# A nanobody against the kinase RsbW

The starting design is a nanobody (VHH) that sits across the strands and a neighbouring helical stretch of the serine/threonine-protein kinase RsbW, from the Terrabacteria group. Every structure here, and every gain, loss or tie, is estimated by computation rather than measured.

Target sequence: MSGSAVSEHRLDFASPPDDVSAVHDFLAGVWGTEPTVGPEDRMAFELALIELASNVVEHAGGGARVACSLDLAVTGDGLEARLTDDGRPTSVDPSAAALPDASAESGRGLALVGMVVDELRYERDGDRNRWTVRRGRAADGAAH

Starting design: EVQLVESGGGLVQAGGSLRLSCVASGIEIQFTRMAWYRQPPGNERDWVATIGIIDIEYADSVKGRFTVSRDNAKNTLYLQMNSLEPEDTATYYCWDRFDKIWGQGTLVTVSS

The predicted pose of the binder on its target:
Amino acid sequence: MSGSAVSEHRLDFASPPDDVSAVHDFLAGVWGTEPTVGPEDRMAFELALIELASNVVEHAGGGARVACSLDLAVTGDGLEARLTDDGRPTSVDPSAAALPDASAESGRGLALVGMVVDELRYERDGDRNRWTVRRGRAADGAAH
Amino acid sequence: EVQLVESGGGLVQAGGSLRLSCVASGIEIQFTRMAWYRQPPGNERDWVATIGIIDIEYADSVKGRFTVSRDNAKNTLYLQMNSLEPEDTATYYCWDRFDKIWGQGTLVTVSS
């Protein structure tokens, strides 16, 4: 962490009945309170969080429920988020599949996330999944 | 505090090979987008390659000759440079985009 948080935001949701529109609405609220976050960074981070949240929603069955929490920090250096859910473990571990074998179905969503963030980390903590993503502000960094 | 230390530079004849290392501390490189840049004498830094979470990209001038990789156990980023040309002469830097940290650089000189 290279900067102090400018603001911190939290969303709790569950599928069912929630879907990824809860994340979309949450982010719209965050952007309303953080006008200094540019449109490229908003779009990239929203894509990343929607893809991760979609994986959570897709694991919800008719009677089975998955609870999620999303913590988002806006800092001087960029955007940081953690998505925690009580669903089953992911079969794809980005820390183990840093390169050649990320071609599986779940790897396509992670590929999109990996292309737009500077850090992507998955951890399994007891019976909870935890995803961490970070993205530096586009105005401050090199294109690459 | 994030620190990046490059090594492995030196003098090599055209057509030769070198492997550069970038030892990282304060971050875990397996989870972090990292890049190699180079600065030819008297010029600005030019992008060479990026190793992301699941993808690798190369500048056109080095495709097919340079390979970037990680050793997660050593927290070290590598740049394997083959078929070196005098135009590859530069100080090479590794870059942590999120933290905006450069290494100190390692000089590569390719003689004809």

Residues are numbered sequentially along each chain, without an antibody numbering scheme. In CDR1, binder E28 forms a salt bridge with target R121, F31 makes a backbone hydrogen bond with target L120, and R33 engages target D118. In CDR2, I53 and I54 lie against the helix at target G114 and A111. In CDR3, R97 pairs with target D118, F98 rests on target R134 to G136, and K100 touches target D140. Framework W47 meets the target's last residue, H144.

Each design applies replacements to the incumbent, the best design so far, and is compared with it.

## The loops along the target's strands

Q30R+F31Y, both in CDR1, ranks level with the starting design, which stays the incumbent. Position 30 only grazes target S95 as either glutamine or arginine. Y31 keeps the phenylalanine's contacts with target S95, L120 and R121 and also reaches E119, so there seems to be room for its hydroxyl.

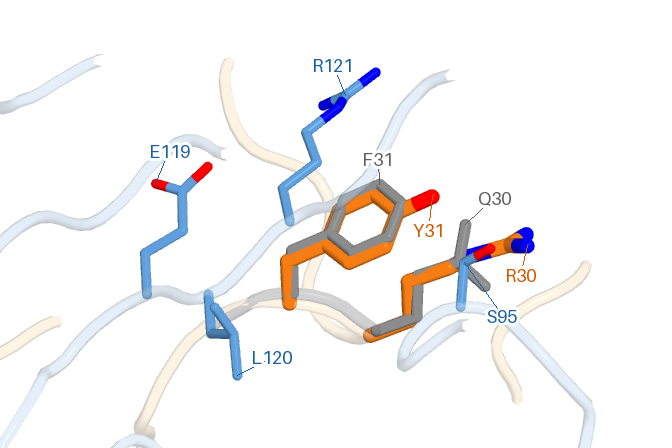
Q30R+F31Y near target S95, E119, L120 and R121, with old side chains gray, new ones orange and target residues blue. The close-ups each come from a single predicted structure, whose polar contacts are dashed; a bond that most other predictions lack is treated as absent in the text.

R33D+K100Y ranks worse. The complex cannot be modelled reliably, so the new contacts are unknown. R33 forms a salt bridge with target D118 and hydrogen bonds to the backbone of G114, M115 and V117. An aspartate would plausibly be repelled there, though losing the lysine beside target D140 may also matter.

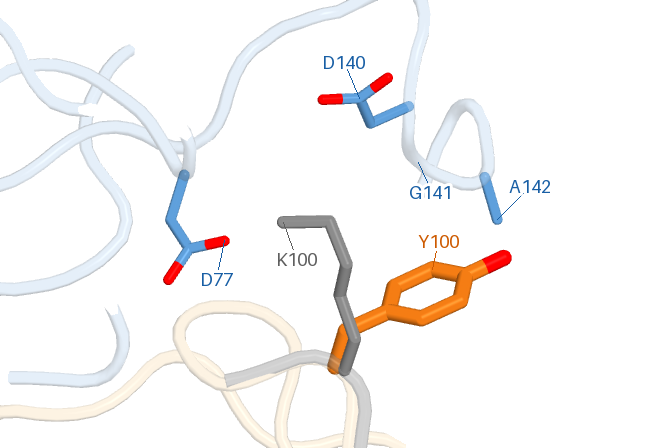
K100Y, laid onto the incumbent's pose, with target D77, D140, G141 and A142.

For F31W+I53Y, predicted binding is weaker, and the nanobody's placement is uncertain. Both side chains grow where they already meet the target: F31 against S95 and R121, and I53, in CDR2, against G114, E119 and L120. Crowding at either site is a possible cause.

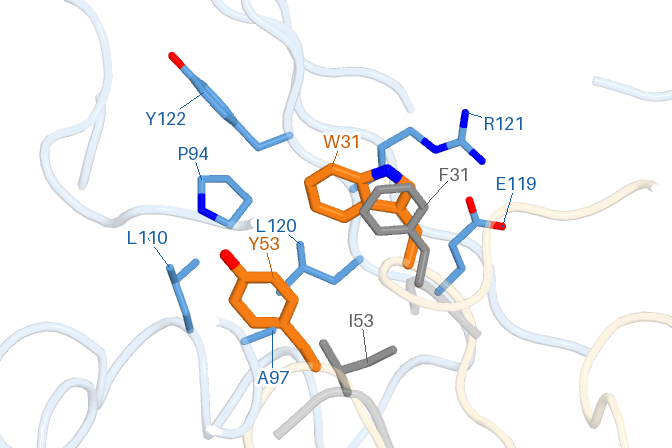
F31W+I53Y among target P94, L110, E119, L120 and R121.

E28T+F98W is predicted to be harmful and yields no dependable structure. Threonine cannot reproduce the salt bridge from E28 to target R121, while tryptophan must fit where F98 lies among target E80, D118 and R134 to G136. Either could be responsible.

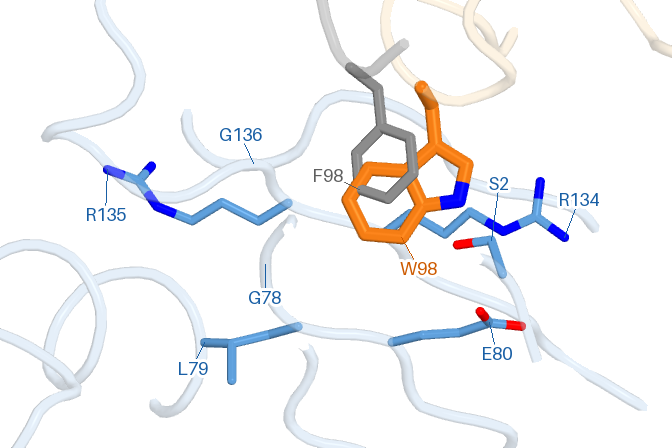
F98W beside target E80, R134, R135 and G136.

F31M+I53N also ranks lower, again without a trustworthy model. It exchanges the ring on target R121 for a flexible chain and puts a polar amide where isoleucine covers target G114 and L120. Poorer nonpolar packing is a reasonable guess, but the two effects cannot be separated.

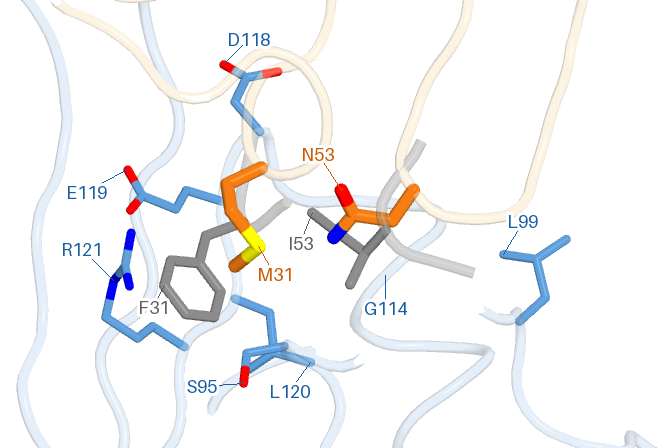
F31M+I53N with target S95, G114, E119, L120 and R121.

## CDR3 and CDR1 around target D118 and E119

D99R, in CDR3, ranks far better and becomes the incumbent. The aspartate has no lasting contact with the target, whereas the long, positive arginine forms a salt bridge with target E119, despite the like charge of target R134 nearby. Binder F98 and K100 also reach target D77, the lysine through a salt bridge. The charge reversal probably suits these acidic surroundings.

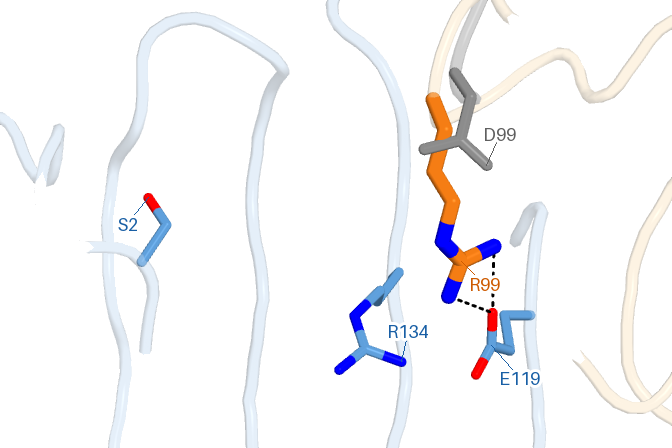
D99R with target S2, E119 and R134.

With F31Y+F98R, predicted affinity is much lower, and no clear binding arrangement emerges. Tyrosine at 31 was tolerated earlier, which casts suspicion on R98 without isolating it. That replacement would put a positive charge where the uncharged ring lies against target R134 and R135.

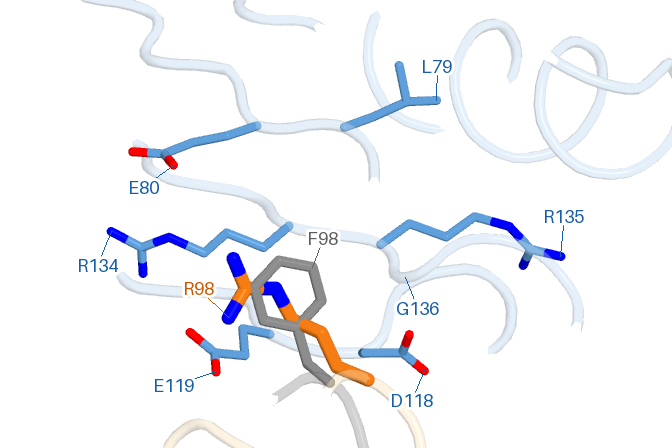
F98R near target E80, D118, R134, R135 and G136.

R33N ranks worse. Asparagine preserves the backbone hydrogen bond and packing with target D118, but loses the salt bridge and the hydrogen bonds to the target backbone at G114, M115 and V117. Binder K100 also parts from target D77. A short, neutral amide apparently cannot stand in for arginine's reach and charge.

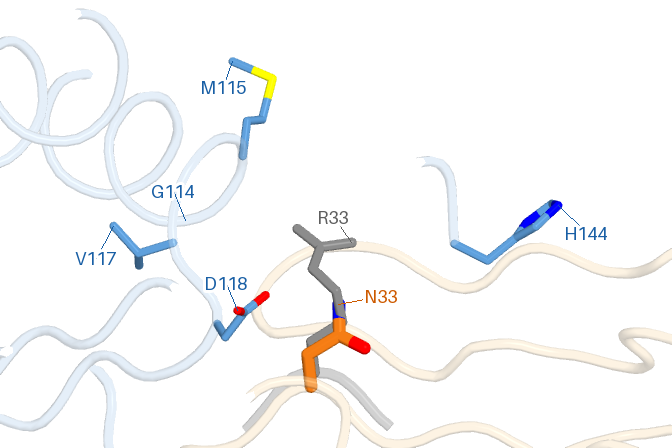
R33N with target G114, M115, V117, D118 and H144.

Predicted binding is weaker with F31L. Leucine retains the backbone bond to target L120, packs against R121 and adds S95, while the bridge between binder K100 and target D77 disappears. These contacts do not clearly explain the decline, though a flat ring may cover the target's arginine better than a branched chain.

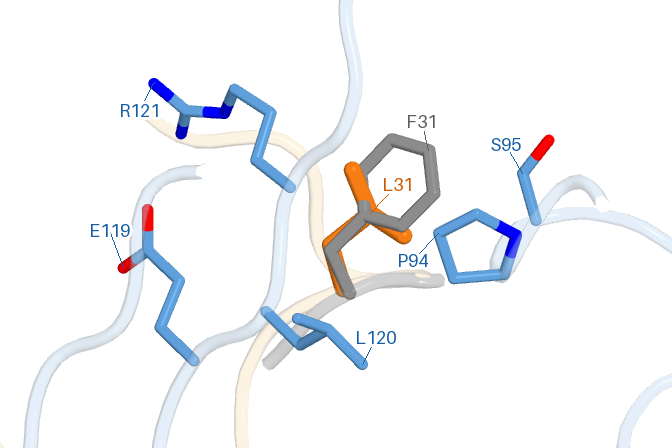
F31L beside target S95, E119, L120 and R121.

## The helix, the strands and the target's tail

I54M, in CDR2, is predicted to be harmless but brings no gain, so the incumbent stands. Isoleucine touches target L99, A111, G114 and M115; methionine meets L110 and A111 instead, apparently trading one nonpolar fit for another. The bridge from binder K100 to target D77 vanishes here too, so its loss alone is unlikely to explain the two preceding declines.

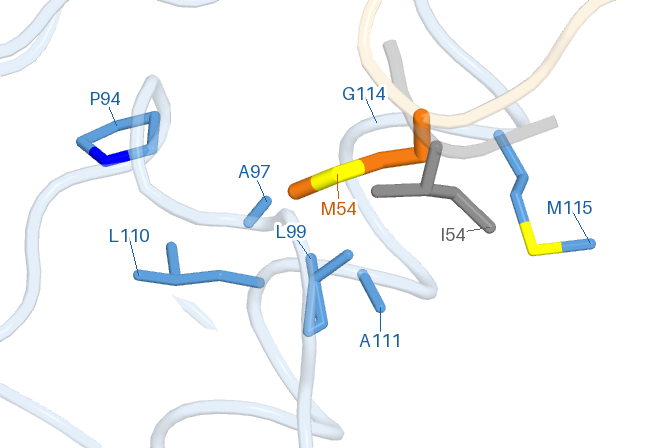
I54M among target L99, L110, A111, G114 and M115.

I54G+F98H ranks far lower. Glycine has no side chain to offer the helix, and position 54 loses steady contact with the target. H98 touches target D118 and R134 and hydrogen bonds to the G136 backbone, but gives up the phenylalanine's contacts with D77, G78, E80 and R135. Binder R33 also loses its salt bridge with target D118.

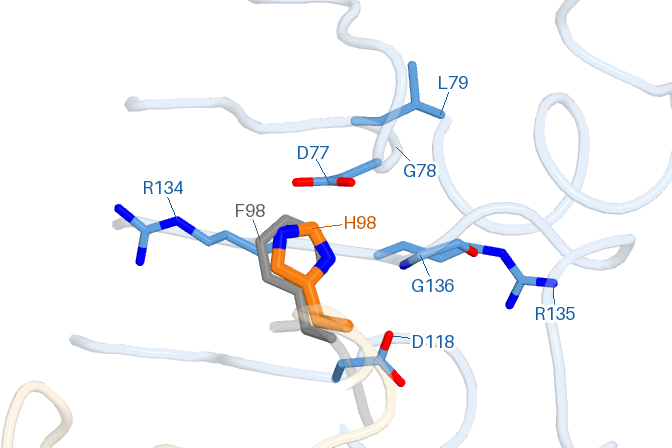
F98H with target D77, D118, R134, R135 and G136.

F98H alone is predicted to be very harmful, and this time the model does not settle on a reliable complex. The histidine is thus enough to cause a large drop, leaving the cost of glycine at 54 unknown. A polar ring seems a poor match for the surface along target R134 to G136.

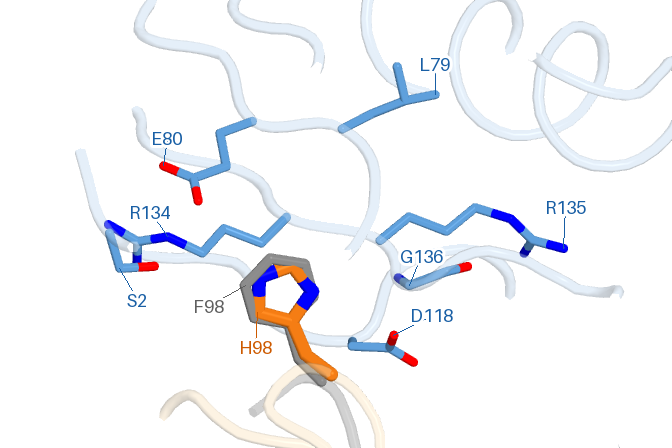
F98H near target E80, D118, R134, R135 and G136.

F31Y+T50I leaves predicted affinity about the same and is not carried forward. Y31 keeps the contacts with target L120 and R121 and adds S95, and binder T32 gains a hydrogen bond to target E119. In CDR2, I50 lacks the hydroxyl with which threonine can bond to the target H144 backbone, and only brushes A143. These changes may be minor or may cancel out.

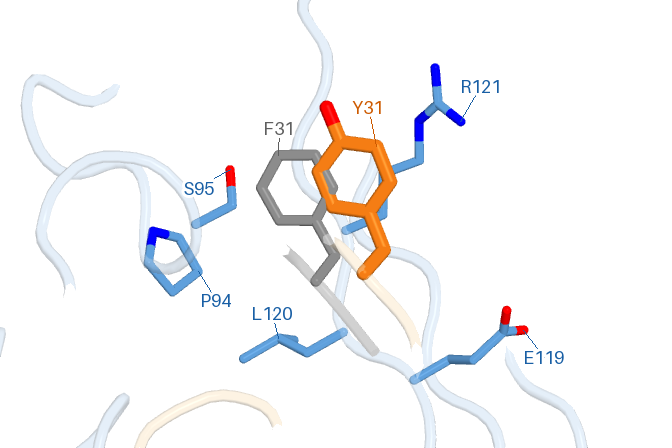
F31Y with target S95, E119, L120 and R121.

F98A+K100R, both in CDR3, ranks higher and takes over as the incumbent. A98 touches only target D118 and R134, and R100 rests against target D77 without the lysine's salt bridges to D77 and D140. Elsewhere, binder Y37 and R97 gain hydrogen bonds to the target backbone at H144 and A143, and R99 packs against target R134, while R33 loses its bonds to target G114, M115 and V117.

A small, nonpolar residue at 98 may let the loop settle differently in a way that polar or bulky substitutes do not. Neither replacement is tested alone, so the credit belongs to the pair.

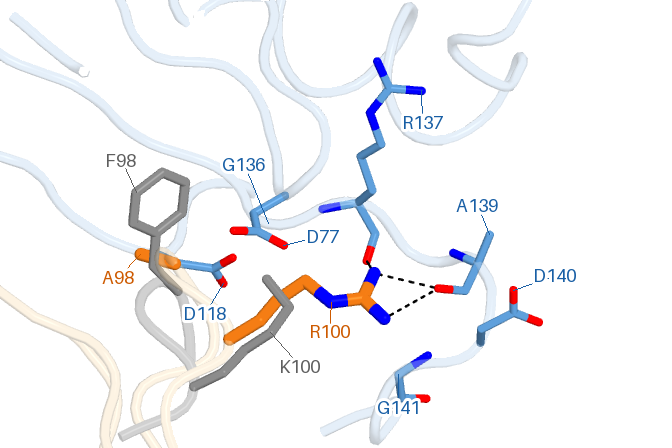
F98A+K100R near target D77, D118, G136 and D140.

Predicted binding is much weaker for I54L+R99N. Leucine keeps target A111 and picks up L99, but leaves G114 and M115. N99 hydrogen bonds to target R134 and gives up the salt bridge with E119, while binder A98 loses contact with that same R134. Given the earlier gain from D99R, the missing arginine is the likelier cause, although leucine may contribute.

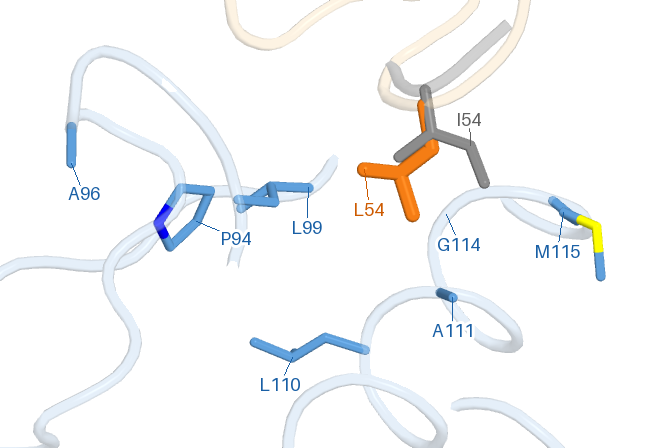
I54L among target L99, L110, A111, G114 and M115.

F31Y+A35S, both in CDR1, ranks better and is the new incumbent. Y31 makes the same contacts as phenylalanine, with target L120 and R121. Alanine at 35 scarcely reaches target H144, whereas serine, a small residue with a hydroxyl, hydrogen bonds to its backbone. Binder R97 also gains contact with target H144, and I53 with target D118. The serine's bond is a plausible source of the gain, but no design isolates it.

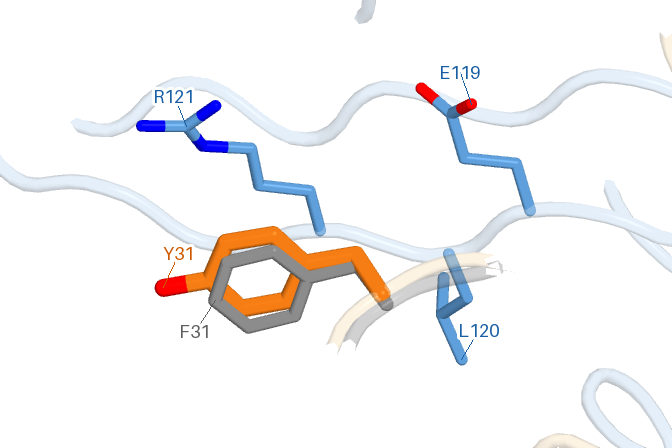
F31Y with target E119, L120 and R121.

R99I ranks far worse and is dropped. Isoleucine loses the salt bridge with target E119 and the packing against R134, and merely skims target M1 and D77. The hydrogen bonds from binder T32 to target E119 and from W95 to target A142 also go. New interactions, including a restored salt bridge from binder R33 to target D118, do not compensate, which suggests that position 99 needs length and positive charge.

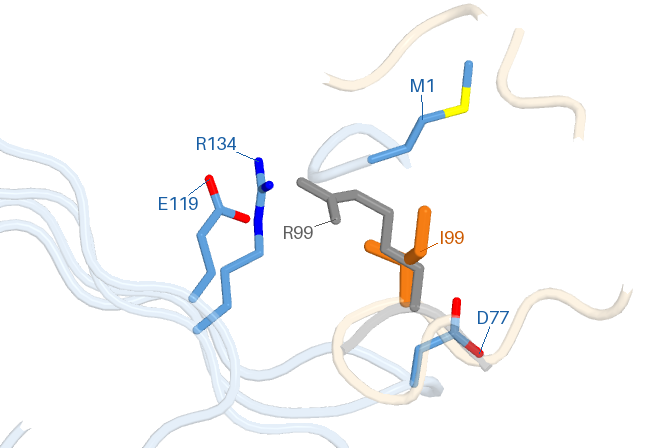
R99I with target M1, D77, E119 and R134.

## The whole interface

The best design overall carries F31Y+A35S+F98A+D99R+K100R. It ranks far better than the starting design, and its interface is modelled with confidence.

Final design: EVQLVESGGGLVQAGGSLRLSCVASGIEIQYTRMSWYRQPPGNERDWVATIGIIDIEYADSVKGRFTVSRDNAKNTLYLQMNSLEPEDTATYYCWDRARRIWGQGTLVTVSS

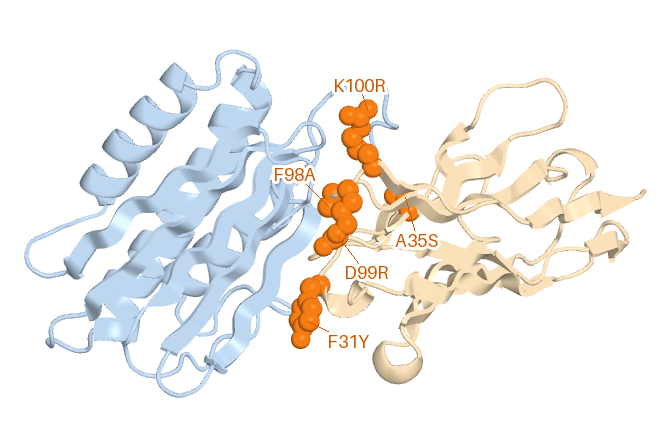
The final complex, with the target pale blue, the binder pale orange and the side chains that differ from the start as orange spheres.

The predictions favor positive side chains facing the target's acidic pair, D118 and E119. Arginine at binder 99, paired with target E119, has the clearest support. R97 pairs with target D118, and R33 beside it fares better than asparagine. Along the same strand, they favor phenylalanine or tyrosine at 31, against target R121. Binder E28 bridges to that arginine, though its role is never tested alone.

At the helix, the favored designs keep nonpolar residues at binder 53 and 54, with methionine tolerated at 54. The target's tail, A142 to H144, offers backbone hydrogen bonds to binder R33, S35, Y37, W95 and R97. At 98 the predictions accept phenylalanine and prefer alanine when it comes with R100.

They argue against aspartate, asparagine or isoleucine at 99, short polar or acidic residues at 33, leucine at 31 and histidine at 98. Arginine and tryptophan at 98 also look unpromising, although each appears only alongside another replacement.